Student: The target is the catalytic N-terminal domain-containing protein of pyrroline-5-carboxylate reductase type from an Actinomycetes bacterium, and the binder is a nanobody.

Target sequence: MQFKTVGVLGTGATARSALVALEGMEVKLWGRNQAALGDLTFKYSAISADIEKVLDCDLVISTLPADILPELVSTPRPGVLLDAVYSRPSPAGFEGYVSGIEMLIWQAIGQLRLLVNGSFQPFENEQVLYQQMKSSLELAE

Starting nanobody: QVQLQESGGGLVQPGGSLRLSCAASGSTISPYQVGWYRQPPGKQREWVATINYEGDTFYADSVKGRFAISRDNAKNTVYLQMNDLKPEDTAVYYCNALRRGDKSWGQGTQVTVSS

Here is the predicted structure of the unmutated complex.
Amino acid sequence: MQFKTVGVLGTGATARSALVALEGMEVKLWGRNQAALGDLTFKYSAISADIEKVLDCDLVISTLPADILPELVSTPRPGVLLDAVYSRPSPAGFEGYVSGIEMLIWQAIGQLRLLVNGSFQPFENEQVLYQQMKSSLELAE
Amino acid sequence: QVQLQESGGGLVQPGGSLRLSCAASGSTISPYQVGWYRQPPGKQREWVATINYEGDTFYADSVKGRFAISRDNAKNTVYLQMNDLKPEDTAVYYCNALRRGDKSWGQGTQVTVSS
């Protein structure tokens, strides 16, 4: 599955980690702290966007607290939700769902890119690495 | 590749108004997100307002209701209308433009709000 549009909800430390992992992609960013939004969009080359436009992205990474995200999703959304802080996703709210395990895997891959390559460039076989990590974490549950 | 030049700064009394311009050259401004930032004397630069490439606007709480950012892609210019100016609005104002892979700052224009 290829995501053409990516949105991030939140402006805290987890959102910053997501923005680092998404280097090279156009990312729409929304958060309640507008000053942080302005600073982060410039720092990470992200686009400030109204929350409705973020929620309509192909991939939505939420870093919002568990009790906040459901209050903000008022209509069905066509994309996939990656819930970085383990808030309860609603299948009726989004067409797809990715657990916080997915976020953990991609953060780990980002760290490996730095340790091995000295940059954020993807590995040649990164999708295989991703599937191996995902399988390992799902078995531990 | 985009080059930016701010203008419209100056000295104004409290309660007054100024309109800042951020004129782009070297490239069209239309695909860029444009932001206004300010650096008060002795303080760090802080975000003021943003307009994205779709025309949506975002404002710092301290300027909401008083400032309005707009863009005129045909004139290759972004504006900051500043109303009800206060002494704490005194700063050097900078615009920037960003898109994937390209960031540019203007050189700044001084705004001084004093009686």
């Amino acid at each position: 599955m290829q995501f053409k549009t990516v949105g991030v909800l939140g402006t805290g430390a987890t959102a910053r980690s997501a923005l680092v992992a998404l280097e090279g992609m156009e990312v729409k960013l929304w958060g309640r702290n507008q000053a942080a939004l302005g600073d982060l969009t410039f720092k990470y080359s992200a686009i400030s966007a109204d929350i409705e436009k973020v929620l309509d992205c192909d991939l939505v990474i939420s870093t919002l607290p568990a009790d906040i995200l459901p209050e903000l999703v008022s209509t069905p959304r066509p994309g996939v939700l990656l819930d970085a802080v383990y808030s309860r996703p609603s299948p009726a709210g989004f067409e797809g769902y990715v657990s916080g395990i997915e976020m953990l895997i991609w953060q780990a891959i980002g760290q490996l890119r730095l340790l091995v390559n000295g940059s954020f460039q993807p590995f040649e076989n990164e999708q295989v690495l991703y599937q191996q990590m995902k399988s390992s974490l799902e078995l531990a549950e | 590749q985009v080059q930016l030049q701010e203008s419209g700064g100056g000295l104004v009394q409290p309660g007054g108004s100024l309109r800042l311009s951020c004129a782009a050259s070297g490239s069209t401004i239309s695909p860029y997100q444009v932001g206004w930032y300010r650096q008060p004397p002795g303080k760090q630069r802080e975000w003021v307002a943003t307009i994205n490439y779709e025309g949506d606007t975002f404002y710092a709480d301290s300027v909401k209701g008083r400032f309005a950012i707009s863009r005129d892609n045909a004139k290759n210019t972004v504006y900051l209308q500043m109303n009800d100016l206060k002494p704490e609005d005194t700063a050097v104002y900078y615009c920037n433009a960003l898109r994937r892979g390209d960031k540019s700052w203007g050189q700044g224009t001084q705004v001084t709000v004093s009686s």

Where do they meet?

Tutor: Mainly along the target's helix from Gln34 to Tyr44 and the loop from Ser45 to Asp50, with Gly24, Glu26 and Lys53 also involved. Numbering runs sequentially along each chain, without an antibody scheme. Every structure and binding effect here is computed, not measured.

Student: The binder's Lys103, in CDR3, hydrogen-bonds to the backbone of target Phe42 and Lys43 and rests against Phe42 and Ser45. Is Lys103→Glu predicted to retain less affinity than the starting design?

Tutor: Yes, far less, and the mutant has no reliable pose. Lysine probably donates hydrogen bonds to carbonyls at the helix's end, which glutamate would repel.

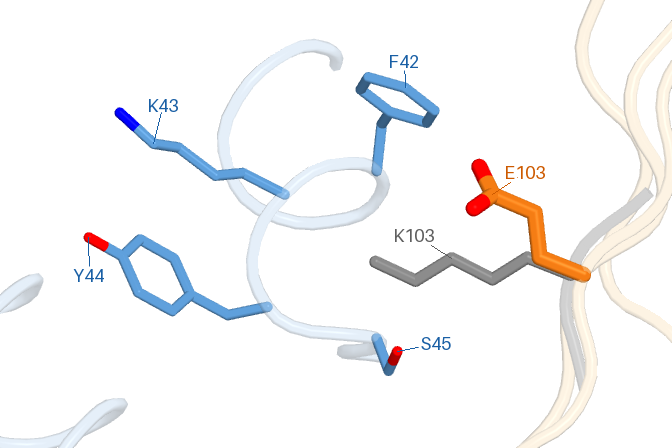
Lys103→Glu near target Phe42, Lys43 and Ser45, with the old side chain gray, the new one orange and target residues blue. Dashes in these pictures mark polar contacts in a single prediction; a bond that most other predictions lack is treated as absent in the text.

Student: Take Gln33→Met, Tyr53→Arg, Phe58→Ser and Arg100→Asn together. In CDR1, Gln33 bonds to the backbone of target Ala46 and Ser48 and touches Ile47. In CDR2, Tyr53 bonds to target Glu26 and touches Ile47, while Phe58 covers Ser48 and Ala49. In CDR3, Arg100 bonds to target Gly24's backbone. Does this do anything to binding?

Tutor: Yes, it greatly weakens predicted binding, leaving the placement uncertain. Methionine cannot replace glutamine's hydrogen bonds and serine covers little surface, but no single change can be blamed.

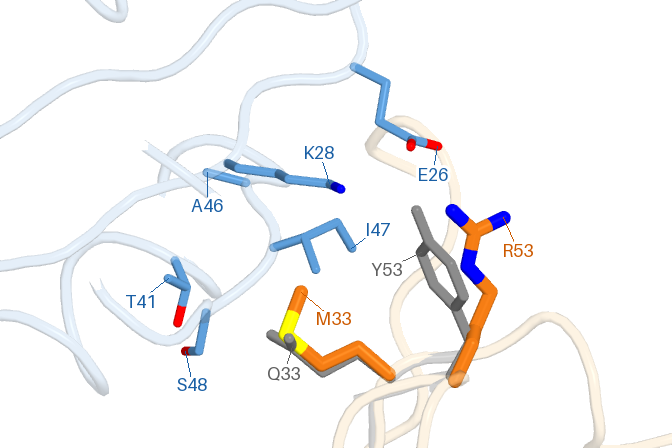
Gln33→Met and Tyr53→Arg, overlaid on the earlier pose, near target Glu26, Ala46, Ile47 and Ser48.

Student: What about Tyr53→Phe, Glu54→Gln, Phe58→Tyr and Asn96→Gln? Besides the two aromatics, that alters Glu54, salt-bridged to target Lys53, and CDR3's Asn96, against target Phe42. Does affinity go up or down?

Tutor: Sharply down in the prediction, with no dependable pose. The changes look conservative, yet they remove a hydroxyl and a charge and add bulk at two contacts. Those costs may add up.

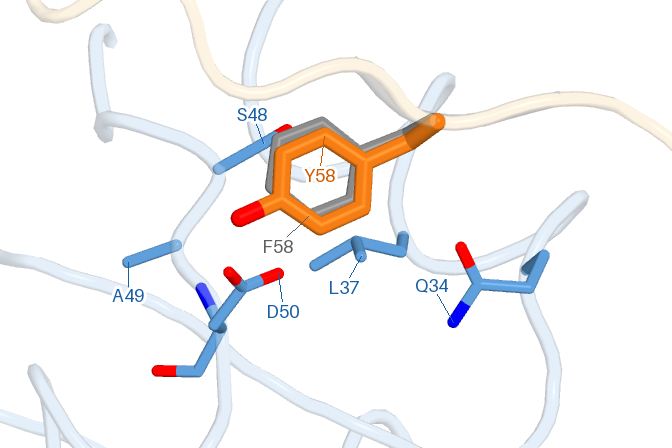
Phe58→Tyr, overlaid on the earlier pose, near target Leu37, Ser48 and Ala49.

Student: Asn52, in CDR2, hydrogen-bonds to the backbone of target Ser48. How does Asn52→Asp look?

Tutor: Poor: modelled binding deteriorates badly, and the docking is unresolved. Aspartate keeps the shape but cannot donate a hydrogen bond. It also adds negative charge near the binder's Glu54 and Asp56, which may compound the loss.

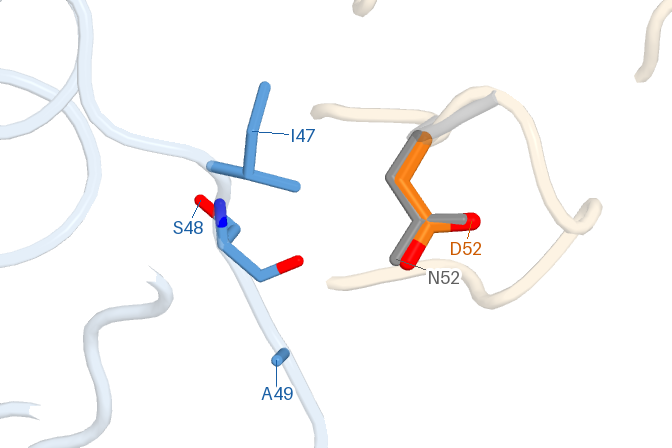
Asn52→Asp, overlaid on the earlier pose, beside target Ile47, Ser48 and Ala49.

Student: Summarise the consequence of Tyr53→Asp, Asn96→Ser, Leu98→Ile and Arg100→Ala. Tyr53 and Arg100 bond to target Glu26 and Gly24; Asn96 touches target Phe42, and CDR3's Leu98 touches Phe42 and Ser45.

Tutor: Essentially unaltered predicted binding, so the incumbent stays. Asp53 only grazes target Ile47, and Lys103 loses target Ser45. However, Ser96 keeps target Phe42, Ile98 adds Thr41, and Ala100 meets Glu26. The new packing may offset the lost hydrogen bonds.

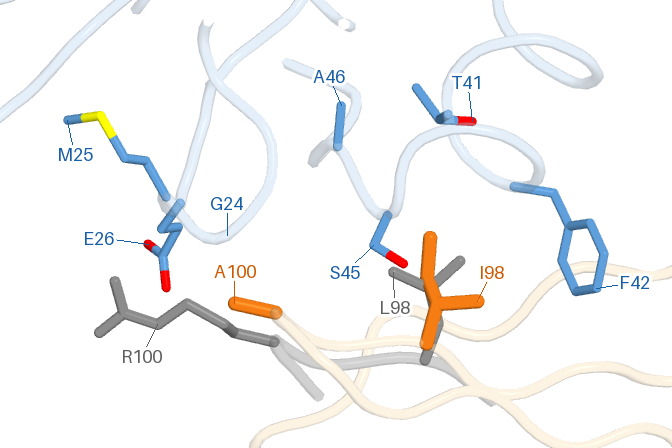
Leu98→Ile and Arg100→Ala near target Gly24, Glu26, Thr41, Phe42 and Ser45.

Student: Gln33 bonds to the target backbone at Ala46 and Ser48. Is binding lost with Gln33→Tyr alone?

Tutor: Yes, computed binding declines steeply, and no pose can be trusted. A bulky, rigid ring probably cannot fit where the slender amide meets the loop.

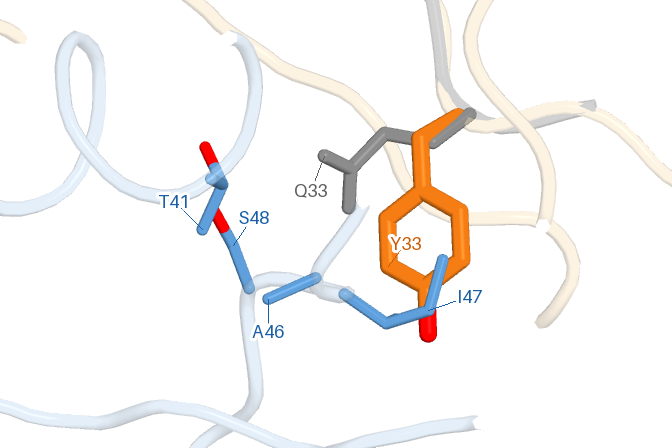
Gln33→Tyr, overlaid on the earlier pose, near target Thr41, Ala46, Ile47 and Ser48.

Student: Consider Gln33→Ser, Asn52→Tyr, Phe58→Thr and Asn96→Ser. The first three old residues all contact target Ser48, and Asn96 touches target Phe42. Does this mutant retain less affinity than the incumbent?

Tutor: Yes, it is expected to retain far less, with no settled pose. Reshaping three contacts to one loop is a plausible cause, though their effects cannot be separated.

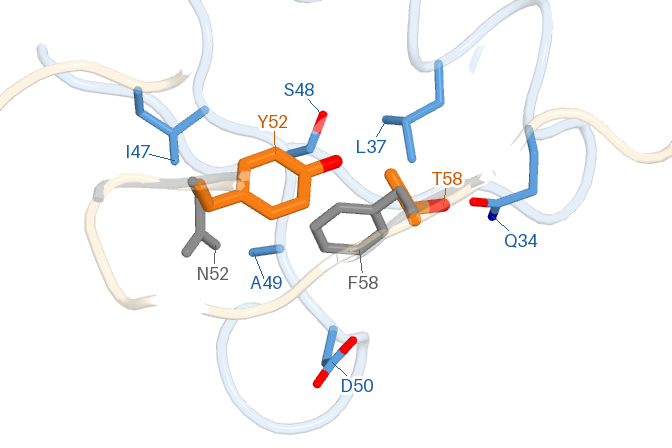
Asn52→Tyr and Phe58→Thr, overlaid on the earlier pose, near target Ile47, Ser48 and Ala49.

Student: Gln33→Glu keeps the shape of the side chain bonded to target Ala46 and Ser48. Does it do anything to binding?

Tutor: Yes, predicted binding is much weaker and the arrangement doubtful. Size can hardly explain that. More likely the loop needs the amide's hydrogen-bond donor and disfavors a partly buried charge.

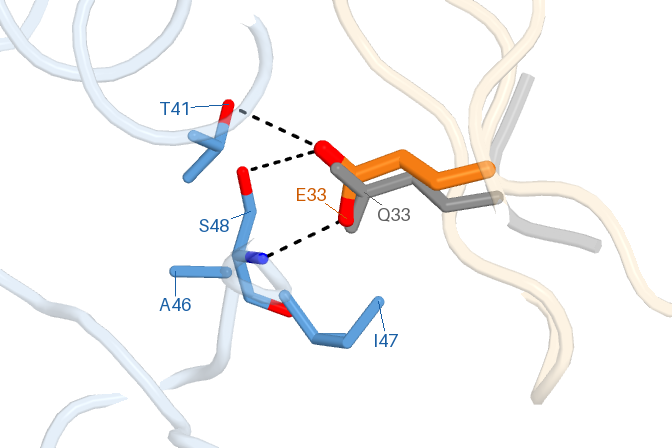
Gln33→Glu beside target Thr41, Ala46, Ile47 and Ser48.

Student: Leu98 lies against target Phe42 and Ser45. I'd welcome your opinion on whether Leu98→Met pushes affinity up or down.

Tutor: Up, by prediction, and this mutant becomes the incumbent. Met98 touches the same residues. Meanwhile, Gln33 trades its backbone bond to target Ala46 for bonds to Thr41 and Ser48, and Asn52 gains contact with target Ile47. The flexible, unbranched methionine may let the surfaces settle together better.

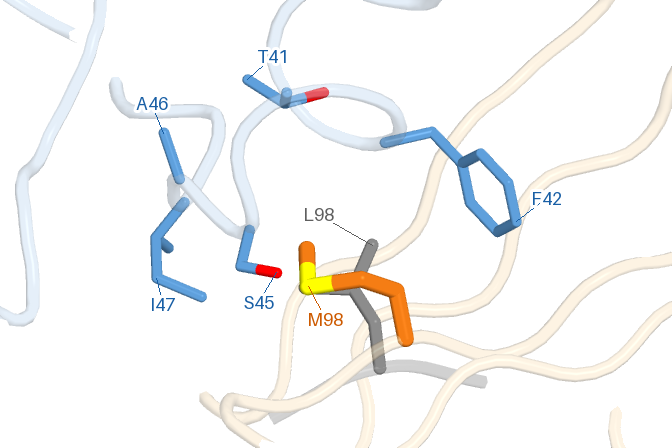
Leu98→Met among target Thr41, Phe42, Ser45, Ala46 and Ile47.

Student: On that Met98 design, how do Asn52→Gln, Tyr53→Leu, Asn96→Val and Arg100→Phe look? The old residues bond to target Ser48, bond to Glu26, touch Phe42 and bond to Gly24, respectively.

Tutor: Poor: modelled binding is far worse, without a credible pose. Three polar side chains turn hydrophobic and the amide at 52 moves outward. Disrupted hydrogen bonding is plausible, but the culprit is unclear.

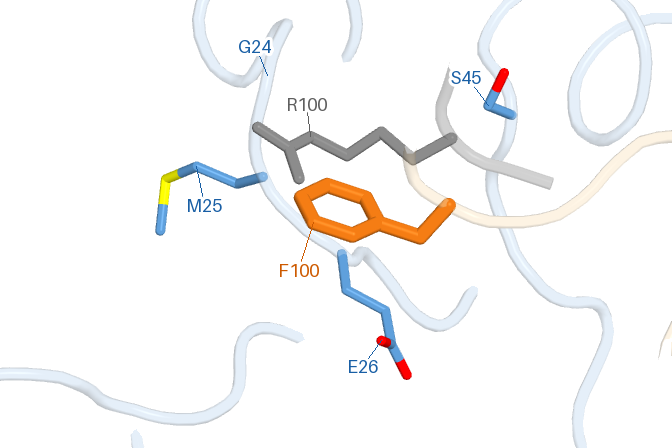
Arg100→Phe near target Gly24, Met25, Glu26 and Ser45.

Student: Tyr53 bonds to target Glu26 and lies against Glu26 and Ile47. Summarise the consequence of Tyr53→Met alone.

Tutor: Reduced binding is predicted. Met53 keeps target Ile47 but loses Glu26, Gln33 reverts to its starting bonds, and Asn52 leaves target Ile47. Those losses probably explain the drop, although the Asp53 mutant suggests that giving up tyrosine can be offset.

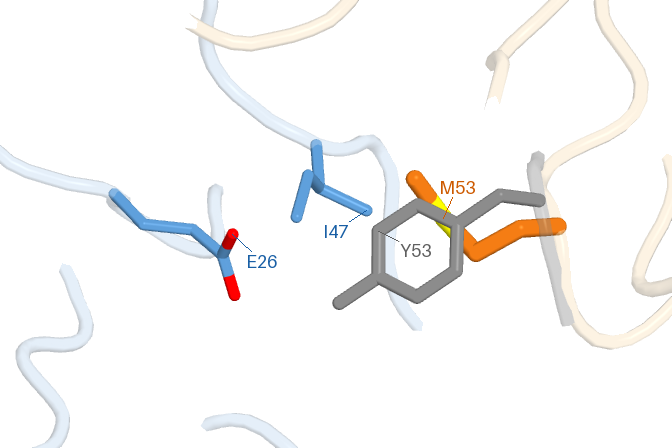
Tyr53→Met beside target Glu26 and Ile47.

Student: Now combine Tyr53→Met with Met98→Trp, Arg99→Gly and Gly101→Asn in CDR3. Tyr53 holds target Glu26 and Ile47, Met98 touches target Phe42 and Ser45, Arg99 skims Ser45, and Gly101 has no stable contact. Is binding lost?

Tutor: No, the prediction is a gain, giving a new incumbent with all four changes. Trp98 lies against target Thr41, Phe42 and Ser45 and hydrogen-bonds to the backbone of Thr41 and Ala46. Framework Tyr37 gains a bond to target Asp39. Met53 touches only target Ile47, with Gln33 and Asn52 shifting as before, while Gly99 and Asn101 add no contacts.

Since Met53 alone is unfavorable, the CDR3 changes appear to outweigh it. Tryptophan's broad ring and hydrogen-bond donor make it the likeliest contributor, but it is not tested separately, and the other two could alter the loop's shape.

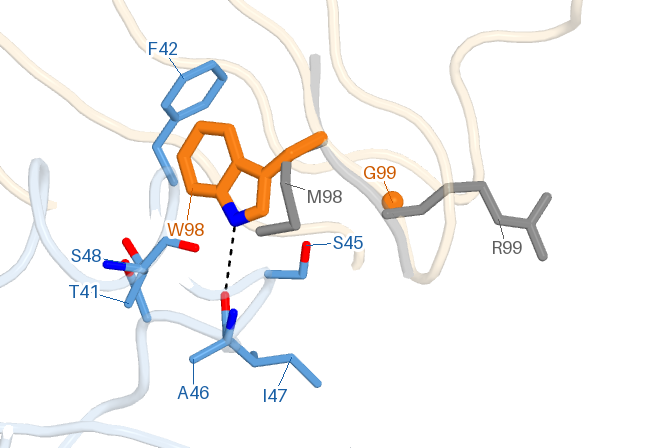
Met98→Trp and Arg99→Gly near target Thr41, Phe42, Ser45 and Ala46.

Student: Asn52 still bonds to target Ser48's backbone. Does Asn52→Ser retain less affinity than this incumbent?

Tutor: Yes, it is computed to retain less. Ser52 only brushes target Ser48 and is probably too short to make the bond. Taken with Asp52, this suggests that both reach and a donor matter.

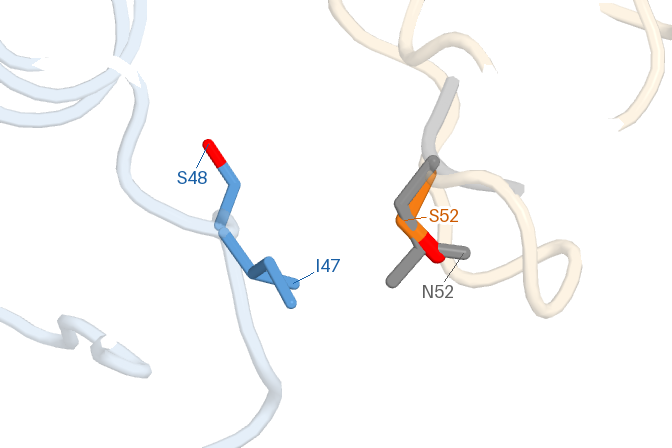
Asn52→Ser beside target Ile47 and Ser48.

Student: Ser104, in CDR3, has only glancing contact with target Phe42. Does Ser104→Ala do anything?

Tutor: Not really; it is predicted to be about neutral, and the incumbent stands. Ala104 is equally peripheral, so the hydroxyl seems dispensable. Arg100 loses its bond to target Gly24 at little apparent cost.

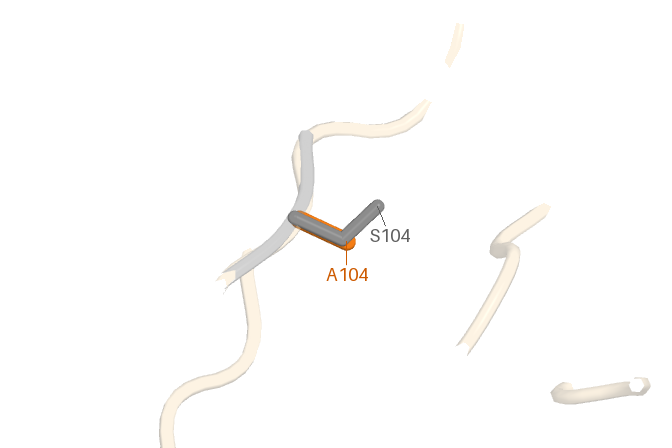
Ser104→Ala, with no target residue close enough to be drawn.

Student: In the incumbent, Phe58 covers target Leu37, Ser48 and Ala49. Would Phe58→Leu push affinity up or down?

Tutor: A long way down, in the model. Leu58 reaches only target Leu37. Gln33 gains a bond to target Ser48, while Arg100 loses its bond to Gly24. Hydrophobicity alone seems insufficient: the ring probably supplies the breadth to span helix and loop.

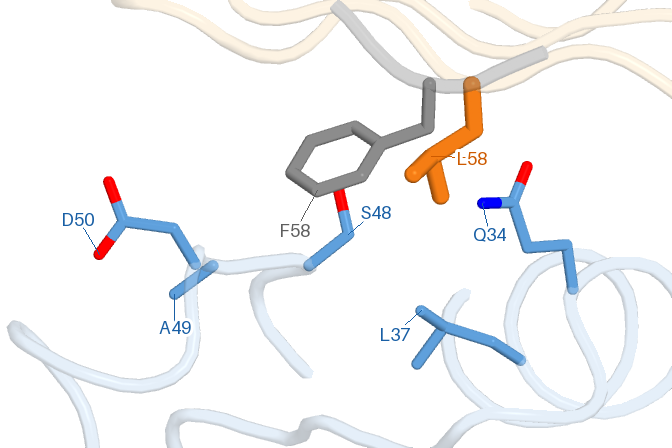
Phe58→Leu near target Leu37, Ser48 and Ala49.

Student: Which design comes out best overall?

Tutor: The one carrying Tyr53→Met, Leu98→Trp, Arg99→Gly and Gly101→Asn relative to the start. It is predicted to bind far better, with a confidently modelled interface.

Final nanobody: QVQLQESGGGLVQPGGSLRLSCAASGSTISPYQVGWYRQPPGKQREWVATINMEGDTFYADSVKGRFAISRDNAKNTVYLQMNDLKPEDTAVYYCNAWGRNDKSWGQGTQVTVSS

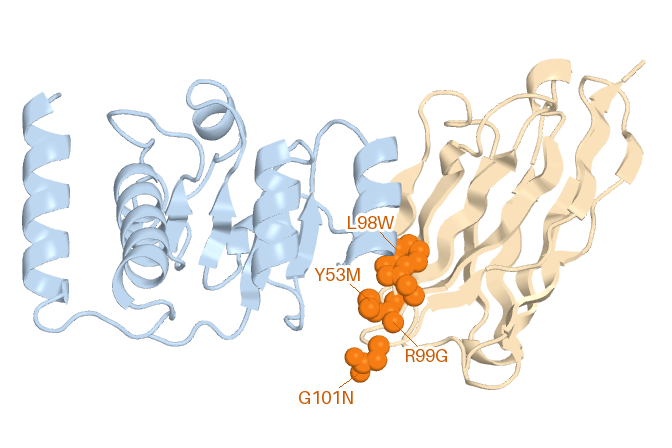
The whole final complex, with the target pale blue, the binder pale orange and side chains that differ from the start as orange spheres.

Student: What does this target want from a binder?

Tutor: The predictions favor hydrogen bonds to its exposed backbone: neutral amides at binder Gln33 and Asn52 for the loop around target Ser48, and Lys103 for the helix's end. They favor Phe58 across target Leu37, Ser48 and Ala49, and a large hydrophobic residue at binder 98 against target Phe42 and Ser45. There, methionine improves on leucine, and tryptophan features in the best combination.

The binder's Trp47 and Tyr37 along the helix, Asn96 and Trp105 against target Phe42, and Glu54 and Asp56 paired with target Lys53 complete the interface, though none is tested alone. Binder position 104 looks tolerant, and tyrosine beats methionine at 53 when compared directly.

The predictions argue against acidic residues at binder 33, 52 or 103, a bulky ring at 33, and smaller side chains at 52 or 58.